# Binding an arginine-bearing face of a Daphnia cystatin

An arginine projects from a strand of the target, a cystatin domain-containing protein from Daphnia. With a second arginine and a lysine it forms a basic patch, in a site that also takes in nonpolar side chains, part of a helix and the N-terminal segment.

Target sequence: MTGGISDNDEPATAEVQTLVEQVKDQITGKMNGTFEVFEAITFRSQVVAGRNYFVKIHVGNDKCIHARIYKNLQREVSVHSIQEDKTREDPITYF

Starting minibinder, 65 residues: NNNETEPLPGETEAERMERIRKSKQFIMVDELLDRAEQQGLTGTEEYKMLLKMKERIAAYLEANQ

Predicted starting complex, target first:
Amino acid sequence: MTGGISDNDEPATAEVQTLVEQVKDQITGKMNGTFEVFEAITFRSQVVAGRNYFVKIHVGNDKCIHARIYKNLQREVSVHSIQEDKTREDPITYF
Amino acid sequence: NNNETEPLPGETEAERMERIRKSKQFIMVDELLDRAEQQGLTGTEEYKMLLKMKERIAAYLEANQ
Repeated sequence: MTGGISDNDEPATAEVQTLVEQVKDQITGKMNGTFEVFEAITFRSQVVAGRNYFVKIHVGNDKCIHARIYKNLQREVSVHSIQEDKTREDPITYF
Repeated sequence: NNNETEPLPGETEAERMERIRKSKQFIMVDELLDRAEQQGLTGTEEYKMLLKMKERIAAYLEANQ
């Protein structure tokens, strides 16, 4: 691991929201569901050969998921893993 | 423990500070690339220079871990 996960939650930016929209179909496929709400709230990241993002995504009804999204050096994005059944208050941790 | 500010095994304080500095530079360049992509500026020389800068920073971080 080149470095660790960032120490603090950051507010999602327009760029982070774009990132989660780019991988939304991968996330819905992994969860076998659809979402009326898909709003990035906060994130942490990690510099690797590229960047891992650990994003809190609000999916409606005060429920969140945490998604780990990898953006490689060629700027290609993919979903590594998802933690379901999170609340807004659940901390983002390394997974 | 995977937090970015924690020392790596065998890392000196000077090495740790430089790694953290380079990681912040990587993120800054990466976010500039994100903005350029959002604005449709991927064909510019500035965008290509940012890609090269990111690659050099990544190579530094790979070599010094």

In the starting design, that arginine, target R75, formed salt bridges with D30, D34 and E37 on the binder's first helix. Binder F26 rested against target V47, G50 and L73, while the binder's N-terminal loop paired with the backbone of target I5.

All structures and changes in binding described here were computed, and none was checked by experiment. Each trial mutated the current lead, the best binder design up to that point.

## Trial 1: S23Q+R35Y

Variant S23Q+R35Y had far lower predicted affinity than the starting design. On the binder's first helix, S23 had grazed target V47 and R35 had lain against target E15. The variant could not be placed reliably, leaving the cause unclear.

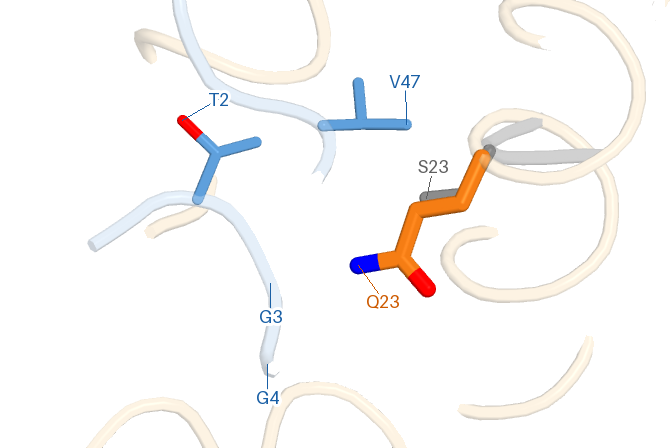
S23Q overlaid on the earlier pose near target T2, G3, G4 and V47, with the old side chain gray, the new one orange and target residues blue. These views use one predicted model apiece and draw its polar contacts as dashes; only those that persist from model to model count as bonds in the text.

## Trial 2: N2R+T5S

Following N2R+T5S, the target was predicted to be bound better, and the variant became the current lead. In the binder's N-terminal loop, R2 kept the backbone hydrogen bond to target I5 but gave up packing against target M1 and Y94. Serine, a hydroxyl residue like threonine, preserved the bond to target D7. Binder E31 also no longer sat near target E10, which may have eased repulsion, but neither mutation could be credited alone.

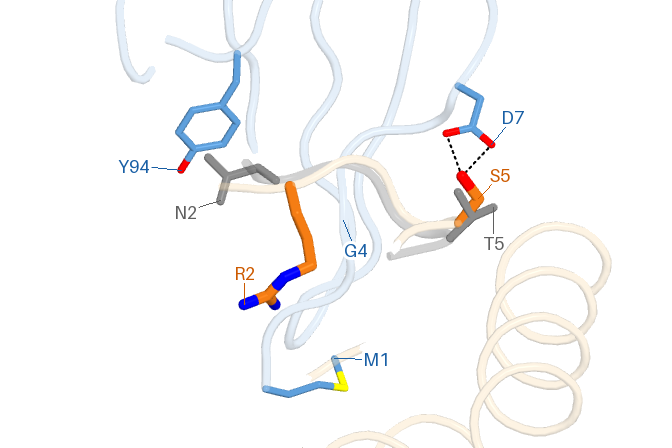
N2R+T5S with target M1, G4, D7 and Y94.

## Trial 3: R2H+N3R+L33F

For R2H+N3R+L33F, the model expected binding to fall. Binder H2 gained contact with target Y94, and F33 lay against target R75 as leucine had. However, binder R3 traded a hydrogen bond to target D7 for a position near the like-charged target R44. The first helix's acids also lost links to target R51, Y53 and R75, while gaining one to target K71. Repulsion and this rearrangement plausibly outweighed the added packing.

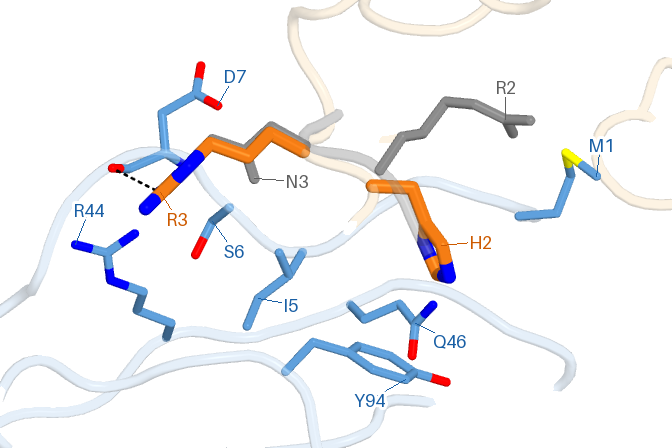
R2H and N3R with target residues including I5, D7, R44 and Y94.

## Trial 4: Q38M

Variant Q38M had higher predicted affinity than the current lead and replaced it. Glutamine, on the binder's first helix, had touched target E15 and hydrogen-bonded to target T18. Methionine lost that bond but packed across A14, E15 and T18, suggesting that a flexible nonpolar chain suited this part of the target helix better than an amide.

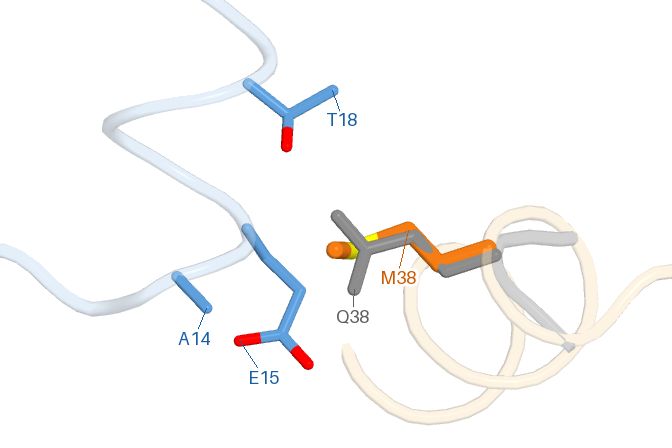
Q38M with target A14, E15 and T18.

## Trial 5: R35Y+E45A+R56E

Following R35Y+E45A+R56E, the target was predicted to be bound far worse than by the current lead. Binder position 35 only brushed target E15 with either side chain, and positions 45 and 56, on the second helix, made no lasting contact. The hydrogen bond from binder N3 to target D7 disappeared, but contacts at the mutated sites did not explain so large a loss.

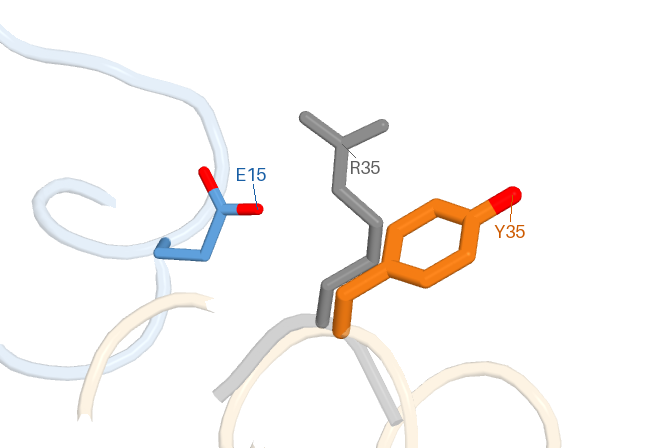
R35Y with target E15.

## Trial 6: F26A

For F26A, the model expected binding to fall sharply. From the binder's first helix, the phenyl ring had spanned target V47, G50 and L73, whereas alanine reached only the valine. Binder N3 also lost its bond to target D7. As a single mutation, this pointed to the value of covering that nonpolar patch with a large side chain.

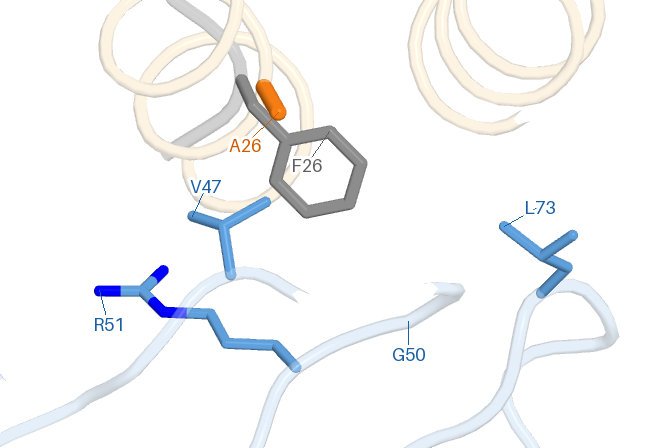
F26A with target V47, G50, R51 and L73.

## Trial 7: E4R+I27F+L33A

Variant E4R+I27F+L33A had far lower predicted affinity than the current lead. Binder E4 had paired with the backbone of target I5, I27 had packed against target V47 and R51, and L33 against target R75. Crowding at position 27 or lost packing at 33 could have contributed, but no dependable structure of the complex emerged to show it.

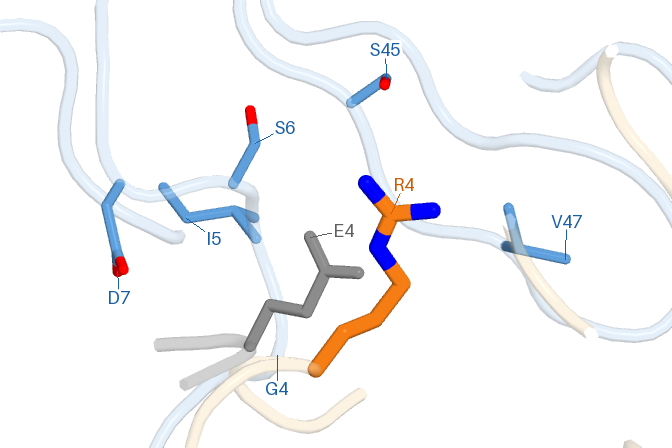
E4R with target G4, I5, S6, D7, S45 and V47.

## Trial 8: I27V+L51A+L61M

Following I27V+L51A+L61M, the target was expected to be bound far worse. I27V shortened a side chain lying against target V47 and R51. On the binder's second helix, L51 had skimmed target R75 and L61 had met target M1. Trimming two nonpolar residues may have loosened the interface or the binder's fold, though the variant's placement was too uncertain to tell.

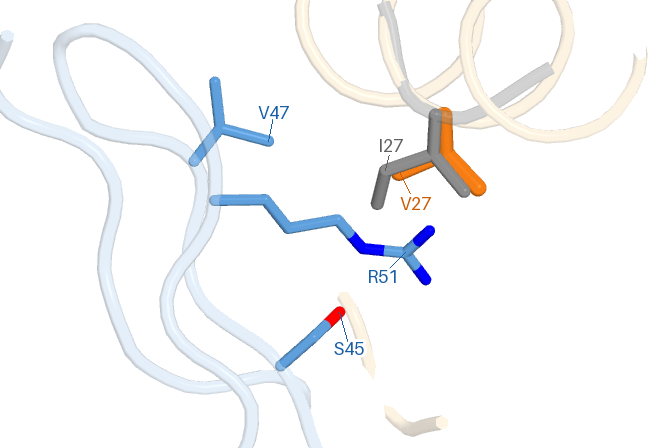
I27V overlaid on the earlier pose, with target S45, V47 and R51.

## Trial 9: N3S+L33K+E62Q

For N3S+L33K+E62Q, the model expected binding to drop steeply. Binder N3 had hydrogen-bonded to target D7, and E62 had only grazed target M1. L33K put a positive charge where leucine had rested on target R75. Repulsion there was a reasonable suspect, but the mutations came together and yielded no trustworthy binding geometry.

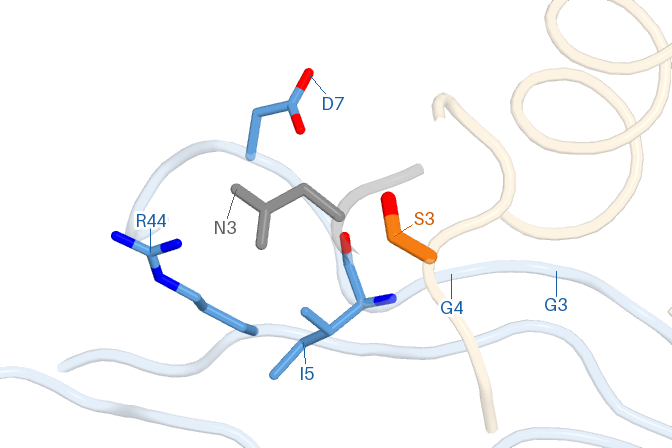
N3S overlaid on the earlier pose, with target G3, G4, I5, D7 and R44.

## Trial 10: E31Q

Variant E31Q had predicted affinity similar to the current lead's and was not kept. A salt bridge from the first helix to target R51 became a glancing contact, while binder Q65 gained a hydrogen bond to the backbone of target T2. The bridge appeared dispensable, perhaps because binder D30 also paired with that arginine or because the new bond compensated.

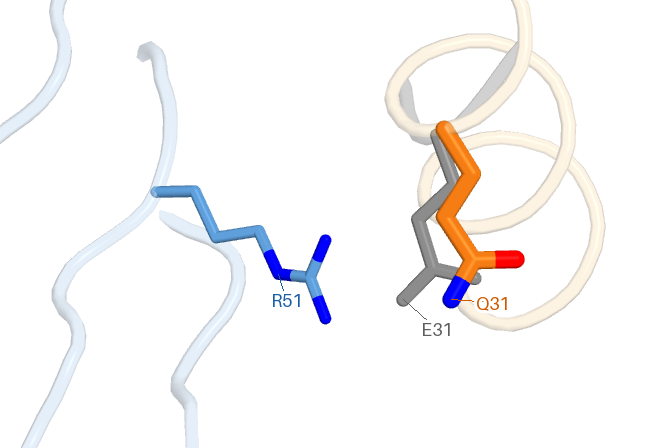
E31Q with target R51.

## Trial 11: S23Q+R35Y+K54L

Following S23Q+R35Y+K54L, the target was predicted to be bound better, and all three mutations were carried forward. Binder Q23 packed against target V47, which serine had scarcely reached, while Y35 stayed marginal to target E15. On the second helix, L54 lost lysine's hydrogen bond to the backbone of target L73, but kept the packing there and removed a positive charge near target R75. Binder D30 gained a backbone hydrogen bond to that arginine.

S23Q+R35Y had fared badly in trial 1, so charge relief by K54L was an attractive explanation. It was not isolated, however, because the lead had also acquired N2R, T5S and Q38M in between.

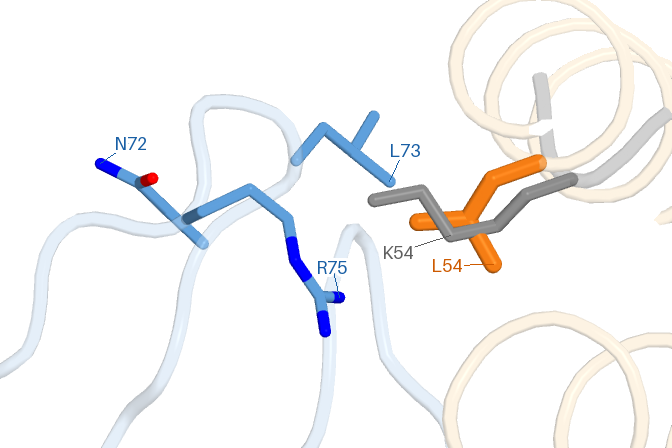
K54L with target N72, L73 and R75.

## Trial 12: E4A

For E4A, the model expected binding to hold, and the lead was unchanged. In the binder's loop, alanine lost contact with target S6 but removed a negative charge beside target D7, effects that may have cancelled. The backbone hydrogen bond to target I5, which uses no side-chain atoms, persisted.

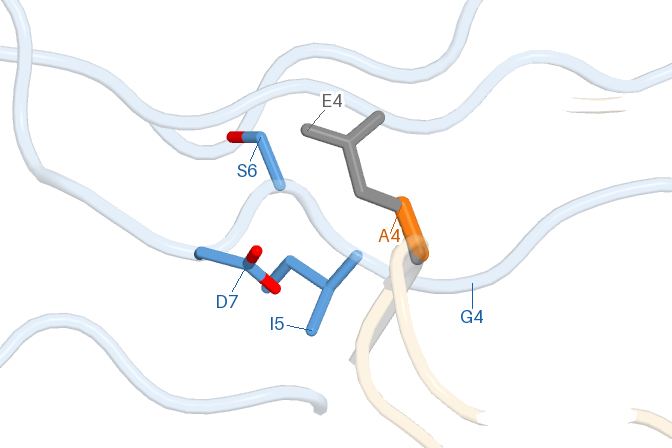
E4A with target G4, I5, S6 and D7.

## Trial 13: K52A

Variant K52A had about the same predicted affinity as the current lead and was set aside. Neither lysine nor alanine at this second-helix position engaged the target steadily, consistent with a site outside the interface.

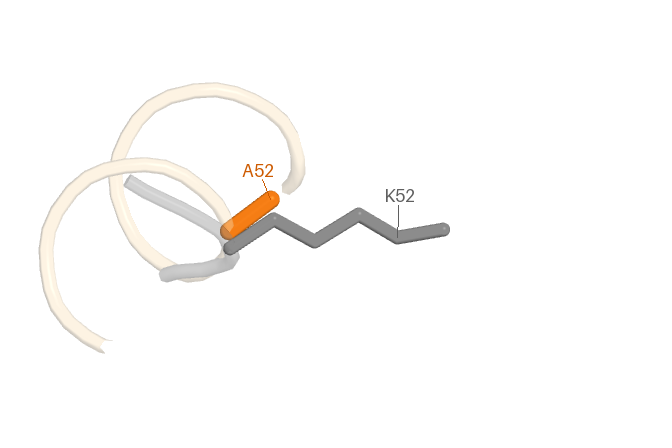
K52A, with no target residue near enough to be drawn.

## Trial 14: E4A+E6D+E18M

Following E4A+E6D+E18M, the target was predicted to be bound about as well as by the current lead, which stayed in place. Binder A4 kept its pairing with target I5 and made a backbone hydrogen bond to target D7, but no longer packed against target G4 or S6. Binder positions 6, in the loop, and 18, on the first helix, had no persistent target contact before or after.

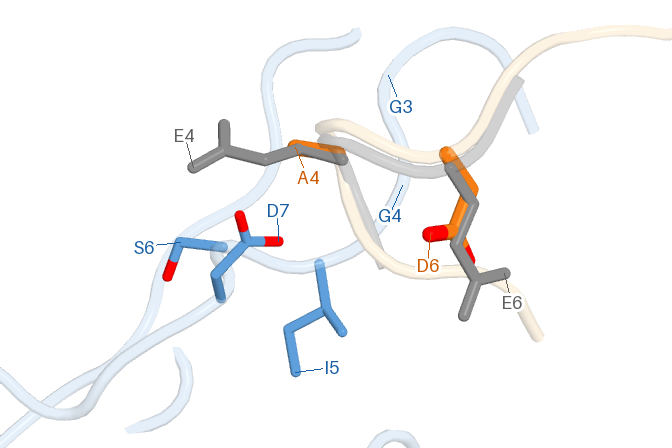
E4A and E6D with target G3, G4, I5, S6 and D7.

## Trial 15: Y47Q

For Y47Q, the model expected binding to fall greatly. Binder Y47, on the second helix, had made only slight contact with target R75, too little to explain the result, and the variant had no well-defined position on the target. The ring may instead have supported the binder's own helical packing.

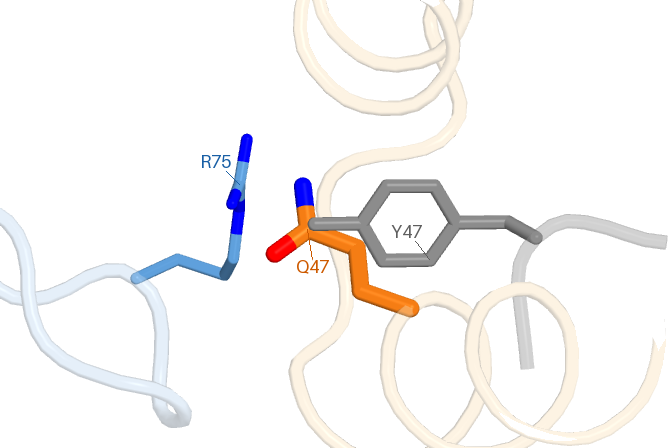
Y47Q overlaid on the earlier pose, with target R75.

## Trial 16: E4A+E6D+L41K

Variant E4A+E6D+L41K had predicted affinity similar to the current lead's and was not adopted. Binder A4 again shed its packing and the nearby charge conflict while retaining the backbone bond to target I5. Binder loop positions 6 and 41 remained without steady target partners.

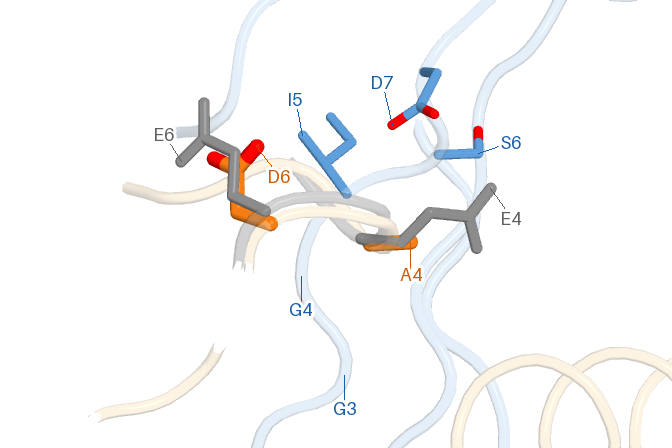
E4A and E6D beside the target segment from G3 to D7.

## The best design and what the target favors

The best design came from trial 11 and carried N2R+T5S+S23Q+R35Y+Q38M+K54L. It was predicted to bind far better than the start, with a confidently modelled interface.

Final sequence: NRNESEPLPGETEAERMERIRKQKQFIMVDELLDYAEMQGLTGTEEYKMLLKMLERIAAYLEANQ

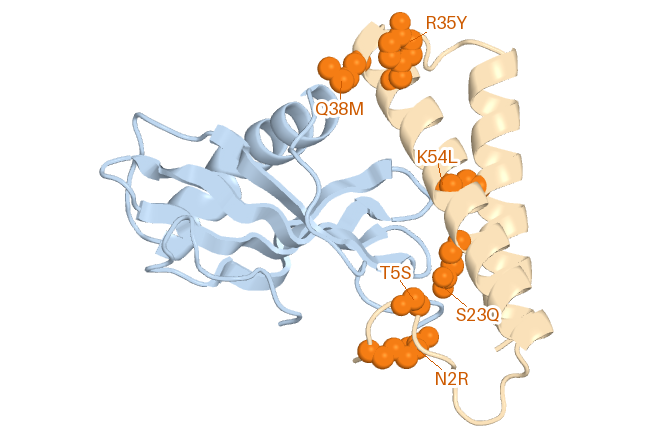
The whole final complex, with the target pale blue, the binder pale orange and side chains that differ from the start as orange spheres.

The predictions favored an acidic helix face bordered by nonpolar side chains. Binder D30, D34 and E37 met the basic patch of target R51, K71 and R75, although these acids were never mutated. Single mutations supported a large ring at binder position 26 over target V47, G50 and L73, methionine at 38 against the target helix, and retention of tyrosine at 47.

Combined mutations gave weaker support for aliphatic residues at binder positions 27, 33 and 54, and for an N-terminal loop hydrogen-bonded to target D7. That loop's backbone pairing with target I5 tolerated alanine at binder position 4, and the charges at 31 and 52 were individually dispensable. The predictions argued against shrinking binder F26 or replacing Y47 with glutamine and, more tentatively, against placing positive charges beside target R44 or R75.